# Nanobody design against a BadM/Rrf2 family regulator

The target was a BadM/Rrf2 family transcriptional regulator from Nostocales, or possibly one domain of it.

Target sequence: MELSHKFEYALVAMLEIAKSYKSREPRQIKEIAEIQNIPVRYLDQLLGILRSGGLIKSIRGAKGGYILARKPENISVLDVYRCIERLDDVVSVFDTKIKSPNVAQEIWQEATDAAQSVLQKYTLFDLCEKLAVRKQMELMYYI

Starting nanobody, numbered sequentially along the chain: DVQLQASGGGSVQAGGSLRLSCVASQNILGVGYLGWYRQVPGSQRERVALIMEKLEFYAGSVEGRFTISRDNAKNSIYLQMNNLKPEDSAVYYCRAVFGRDYWGQGTQVTVSS

The predicted pose of the binder on its target:
Amino acid sequence: MELSHKFEYALVAMLEIAKSYKSREPRQIKEIAEIQNIPVRYLDQLLGILRSGGLIKSIRGAKGGYILARKPENISVLDVYRCIERLDDVVSVFDTKIKSPNVAQEIWQEATDAAQSVLQKYTLFDLCEKLAVRKQMELMYYI
Amino acid sequence: DVQLQASGGGSVQAGGSLRLSCVASQNILGVGYLGWYRQVPGSQRERVALIMEKLEFYAGSVEGRFTISRDNAKNSIYLQMNNLKPEDSAVYYCRAVFGRDYWGQGTQVTVSS
């Protein structure tokens, strides 16, 4: 399992959208792209996938944008990973793990399961909290 | 050196209400992480309610019953606890993060059935 640019960008975009959950203020794609330095065209593709996966909703109109489909504490990091990597919809044409597992495949599956278990333990809220605490700790000087 | 002084705990029957207060020795204006935790003996402290810039958090077991608030003029953080249940019995700790991690000394809440 590796941290793909696709997953990384999707996760940081979800965190930007999560930050406005209390206000229910839709987050505009240009805002997210500027803050996270993601090409707008690429971000648009990612947000489309996340919307199709039921993690965000689009809001139409002049003040439109994206909002989370549910509370940040109810969206795991694994939810974002599966949505972006399309693990829930993967056609098994190229997946031979179940049909002919060898020792290497068994160990890789165990490692993958352990990594996904960690991703399941963290929610978008947990990541927002980590960022908030980090920011507050960095304010040792004047504020 | 910031000190957090928690108070407002006590004994109450199920269905009752309590209001916890946490007074800071310094100005809390601009503190971007404030909250209440609770702990029963033998368990880890758990998050009860948090204020973080543009987010609030409530533990699922207290949502709709508890309300966190802050009063910057009084350097205080509050936890209004309504419709209390025996499972809410714990020592409640306030927390503030601003350059350092600050914890109050705790206040006991006991809810009898």

All structures and binding outcomes here were computed, and none was measured.

## 1. M52->F and L55->M

With M52->F and L55->M in CDR2, the nanobody was predicted to bind more tightly than the starting design. Binder F52 kept the methionine's contacts with target F125, E129 and A132 and added C128. Binder L55 had met only target C128, whereas M55 also reached K19, P72 and F125.

A broader ring and a longer, flexible chain probably covered more nonpolar surface, outweighing the loss of binder E53's salt bridge to target K135. This variant became the baseline.

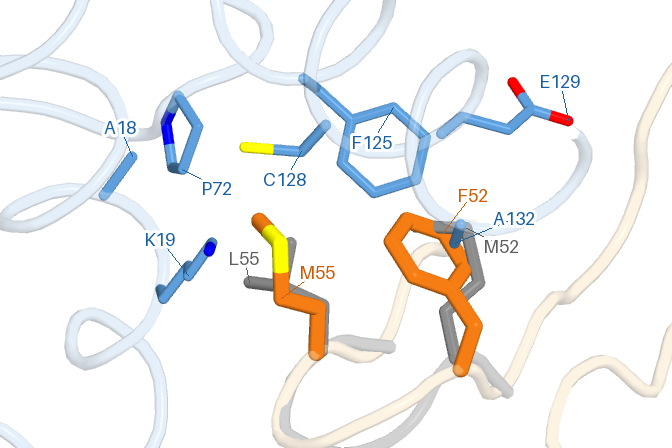
L55->M and M52->F near target K19, F125 and C128, with old side chains in gray, new ones in orange and target residues in blue. These views use one predicted model apiece and draw its polar contacts as dashes; the text counts only contacts that most of the models share.

## 2. L50->F and F57->M

Computed binding went up with L50->F and F57->M, both in CDR2. Each original side chain had contacted only target F125. Binder F50 extended to target C128 and E129, and M57 to A18, P72 and C128. Binder Y33 gained target A132 and Q136 but lost its hydrogen bond to E129, while framework Y37 formed one to that glutamate.

Moving the ring to position 50 and putting a flexible chain at 57 seemed to fit the surface around target F125 better. Both changes joined the baseline.

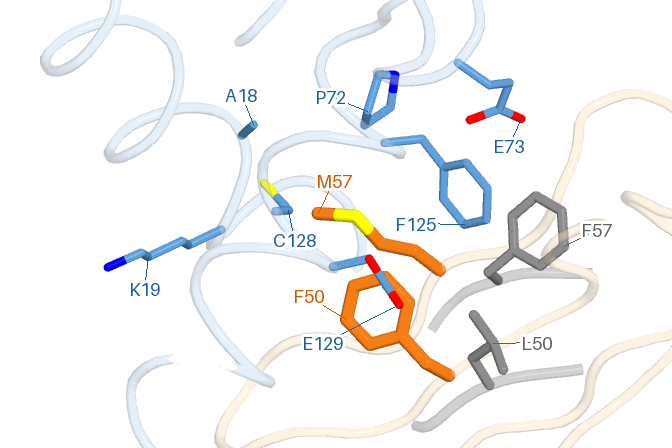
F57->M and L50->F with target A18, P72, F125, C128 and E129.

## 3. Y33->E, F52->I and R95->Q

Y33->E in CDR1, F52->I in CDR2 and R95->Q in CDR3 were expected to hurt badly, and no reliable complex emerged. In the baseline, binder Y33 lay against target E129, A132, V133 and Q136, F52 against A132, K135 and Q136, and R95 formed a salt bridge with E129.

The variant removed two rings and a positive charge, and may have placed an acid beside target E129. Any of these could have been responsible, and the baseline stayed.

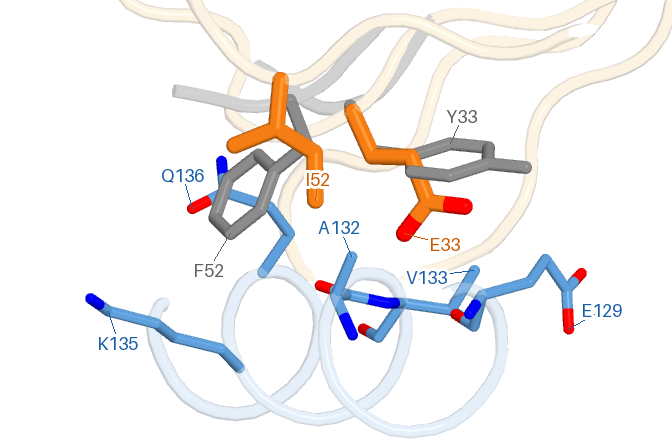
Y33->E and F52->I laid onto the earlier design's pose, near target E129, A132 and Q136.

## 4. M55->W and R95->W

The variant with M55->W and R95->W scored far below the baseline and could not be placed on the target with confidence. Binder M55 had rested against target K19 and C128, while R95 had paired with E129 and touched V133. Tryptophan cannot make that salt bridge, and its rigid bulk may have been awkward at either site. Neither change was kept.

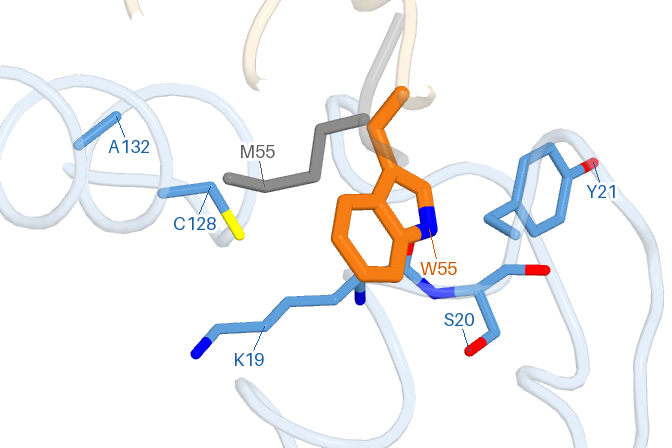
M55->W laid onto the earlier design's pose, near target K19, Y21 and C128.

## 5. G32->A and K54->E

G32->A in CDR1 and K54->E in CDR2 left computed binding about level. Binder position 32 only grazed target Q136 with either residue. The charge reversal at binder position 54 traded a salt bridge with target E25 for contact with K19. Gains and losses here and elsewhere may have cancelled out, and the baseline was retained.

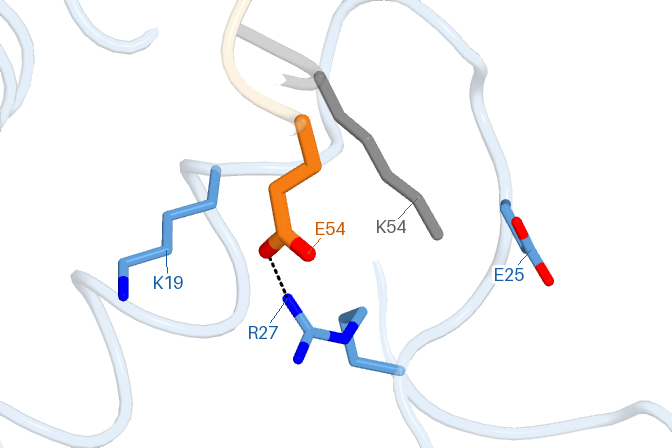
K54->E with target K19, E25 and R27.

## 6. F52->L and G99->S

F52->L and the CDR3 change G99->S were predicted to diminish binding sharply, leaving no dependable model of the complex. Leucine offered less surface than the ring that had covered target A132, K135 and Q136. Binder G99 had made a backbone-to-backbone hydrogen bond with target Q136, possibly in a conformation easier for glycine. The two effects could not be separated, and both changes were dropped.

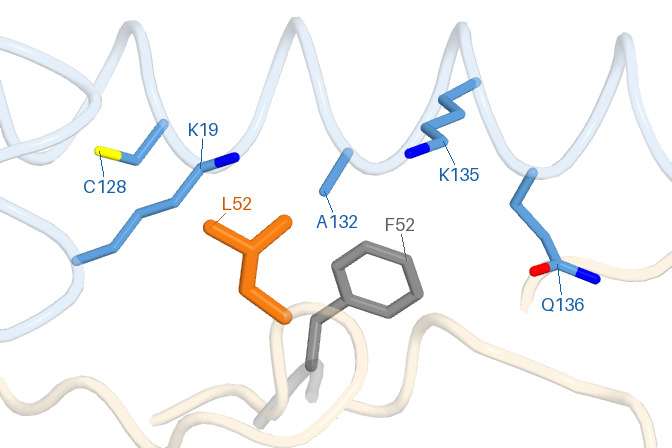
F52->L with target A132, K135 and Q136.

## 7. Y33->I, F50->M and R95->S

Computed binding went down steeply with Y33->I, F50->M and R95->S, and the binder's position became uncertain. All three original side chains had contacted target E129, with binder F50 also covering F125 and C128. The replacements probably left that helical surface poorly covered, and serine offered the glutamate no opposing charge. The baseline stood.

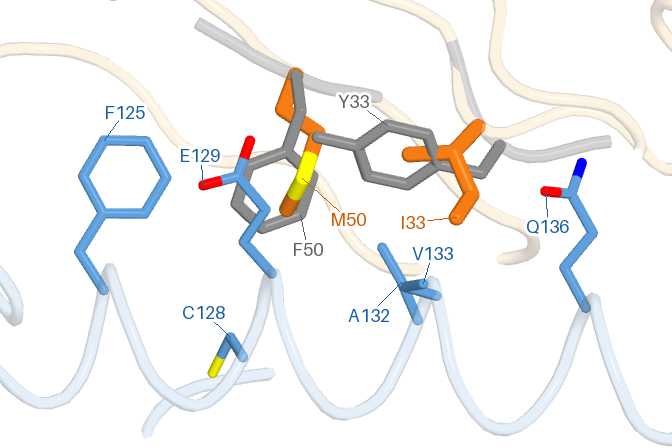
Y33->I and F50->M with target F125, C128, E129 and V133.

## 8. F50->L and M55->L

Restoring two starting residues, through F50->L and M55->L, gave a variant predicted to bind much more weakly. Binder L55 still met target K19 and C128, but L50 kept only F125, losing C128 and E129. Binder Y33 also lost target A132 and Q136, though it regained its hydrogen bond to E129.

These contacts pointed to the missing ring at position 50 as the likelier cause, without isolating it. The baseline kept F50 and M55.

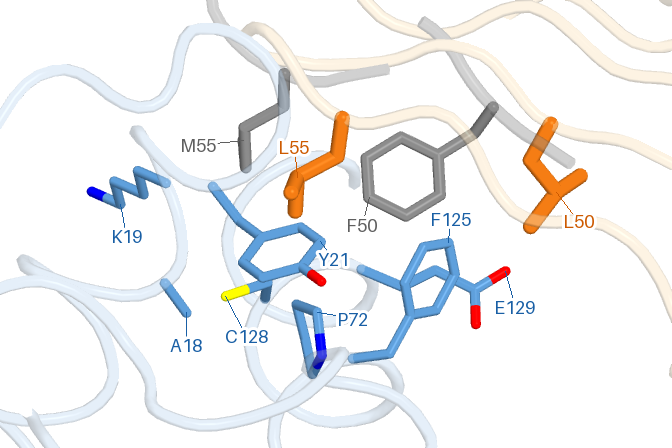
M55->L and F50->L with target K19, F125, C128 and E129.

## 9. Y33->F, V97->P and D101->K

Y33->F, together with V97->P and D101->K in CDR3, scored well below the baseline. Binder F33 kept the tyrosine's contacts and added a backbone hydrogen bond to target Q136. Binder P97 lost target V133 and the valine's backbone hydrogen bond to Q136, consistent with proline having no amide hydrogen to donate. Binder D101 had touched target M137, but K101 found no stable partner.

The damage therefore seemed to lie mainly in CDR3. Nothing was carried forward.

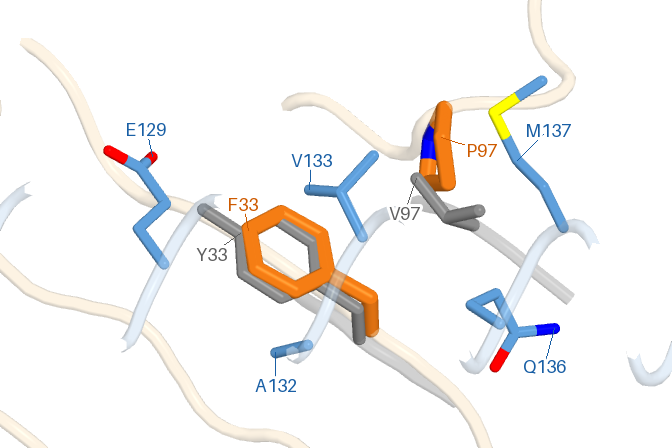
Y33->F and V97->P with target V133, Q136 and M137.

## 10. Y33->F, G99->L and R100->F

Y33->F, G99->L and R100->F were expected to hurt. Binder F33 again preserved the tyrosine's contacts. Binder L99 reached target M140 and Y141 but gave up the glycine's backbone hydrogen bond with Q136. Binder R100 had lain against target M140, whereas F100 only brushed M137.

The new nonpolar contacts apparently did not make up for the loop's lost ones, and the baseline was unchanged.

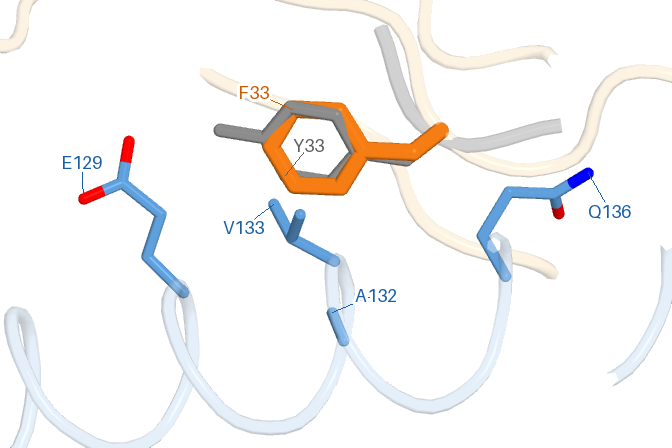
Y33->F with target E129, A132, V133 and Q136.

## 11. V31->T, F50->K and M55->E

The combination of V31->T in CDR1 with F50->K and M55->E was predicted to diminish binding greatly, and it yielded no trustworthy binding mode. Binder V31 had hydrogen-bonded to target Q136 through its backbone, which threonine could also do in principle.

Binder K50 and E55 might have paired with target E129 and K19, but they also brought charges to the nonpolar surface around F125 and C128, where shedding water would probably be costly. The variant was discarded.

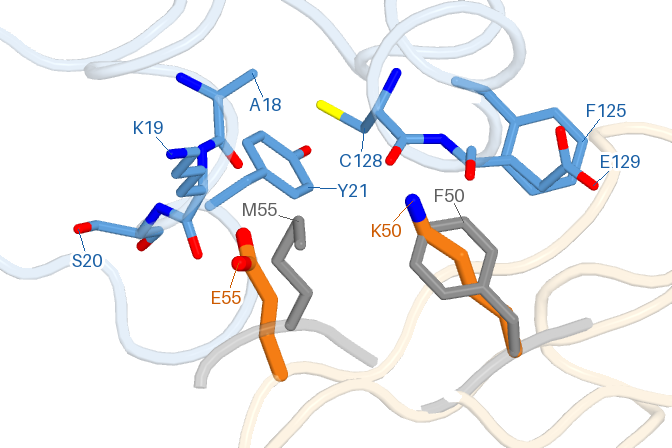
F50->K and M55->E laid onto the earlier design's pose, near target K19, F125, C128 and E129.

## 12. Y33->V, M57->L and R100->K

With Y33->V, M57->L and R100->K, computed binding went far down. Binder V33 no longer reached target E129. Binder L57 held target F125 and C128 but lost A18 and P72, and K100 exchanged the arginine's contact with M140 for a faint one with M137.

Each replacement was shorter than the original, so lost reach was a plausible common cause. The baseline remained in place.

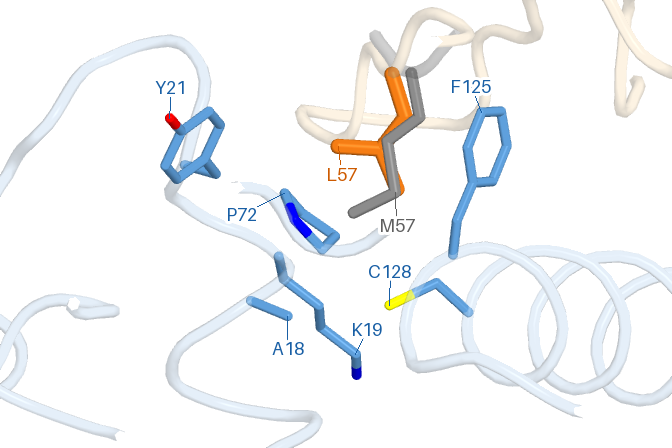
M57->L with target A18, P72, F125 and C128.

## 13. E56->Y and A59->I

The CDR2 changes E56->Y and A59->I were expected to hurt considerably. Binder E56 had formed a salt bridge with target K22, which the neutral Y56 hardly contacted. Binder A59 had sat against target F125, yet the larger I59 only skimmed F125 and E73. Binder V97 also lost its backbone hydrogen bond to target Q136.

Losing the charge pair probably mattered, and the isoleucine may have shifted the fit. Neither change was adopted.

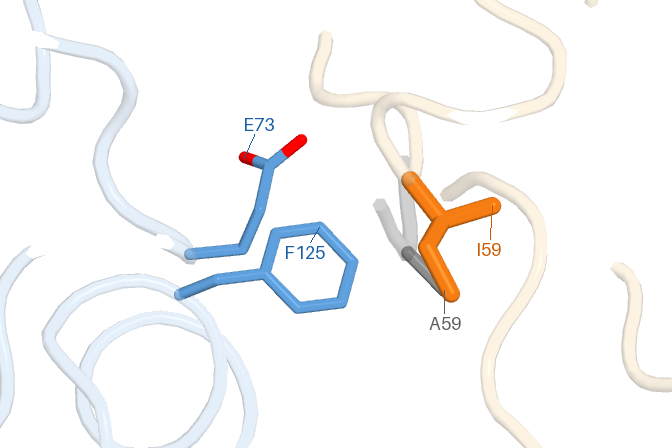
A59->I with target E73 and F125.

## 14. F50->H and E53->Q

A variant carrying F50->H and E53->Q scored far below the baseline, with no well-defined placement on the target. Histidine kept a ring at binder position 50, but a smaller, more polar one that was probably less suited to target F125 and C128. Glutamine removed the charge that had paired binder E53 with target K135. The baseline was kept.

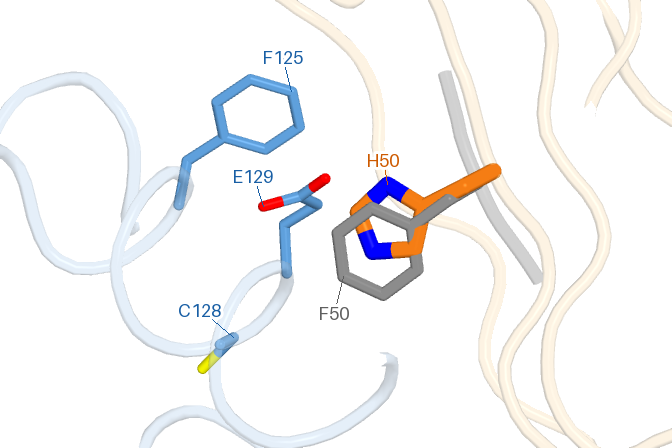
F50->H laid onto the earlier design's pose, near target F125, C128 and E129.

## 15. K54->E, Y58->G and F98->Y

K54->E and Y58->G in CDR2, with F98->Y in CDR3, were predicted to boost binding. As in variant 5, binder E54 contacted target K19 instead of pairing with E25. Binder position 58 stayed at the fringe of target E73 and F125, and Y98 rested against L139 as F98 had.

Binder E63 no longer sat close to the like-charged target E73, which may have eased repulsion. Otherwise the contacts did little to explain the gain, and no single change could be credited. All three entered the baseline.

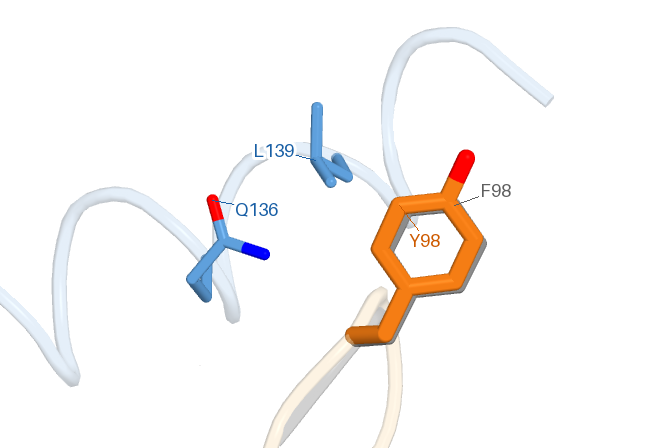
F98->Y with target Q136 and L139.

## The best design and what the target favored

Variant 15 was the best overall, combining its own changes with those of variants 1 and 2. It was predicted to bind far more tightly than the starting nanobody, through a confidently modelled interface.

Final sequence: DVQLQASGGGSVQAGGSLRLSCVASQNILGVGYLGWYRQVPGSQRERVAFIFEEMEMGAGSVEGRFTISRDNAKNSIYLQMNNLKPEDSAVYYCRAVYGRDYWGQGTQVTVSS

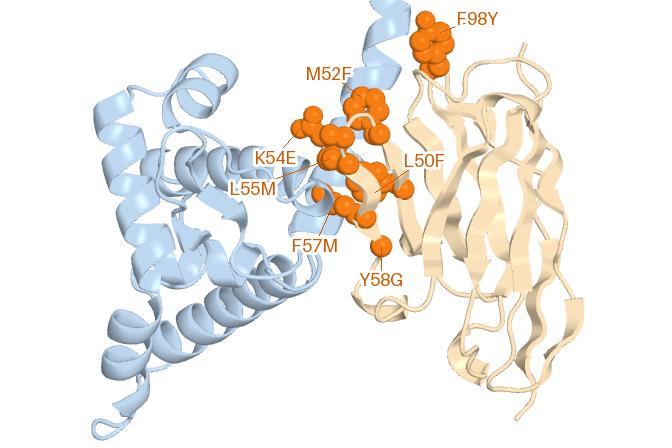
The whole final complex, with the target in pale blue, the binder in pale orange and side chains that differ from the start as orange spheres.

Because every variant combined changes, preferences at single positions remained inferences. The predictions favored broad coverage of the target's helical surface from F125 to Q136 by the binder's aromatic Y33, F50 and F52. Beside them, long, flexible methionines suited binder position 55, against target K19 and C128, and position 57, which reached A18 and P72.

Around this core, the favored designs paired binder R47 with target D126 and E129, R95 with E129, E53 with K135, and E56 with K22. Binder V31, V97 and G99 held target Q136 through backbone hydrogen bonds, while Y98, R100 and D101 met L139, M140 and M137, respectively.

The predictions disfavored variants with smaller or polar residues in place of the aromatics, or with branched, bulky or charged residues in place of the methionines. They also argued against removing the salt bridges of binder E56 and R95, or disturbing the CDR3 backbone with proline at 97 or a side chain at 99.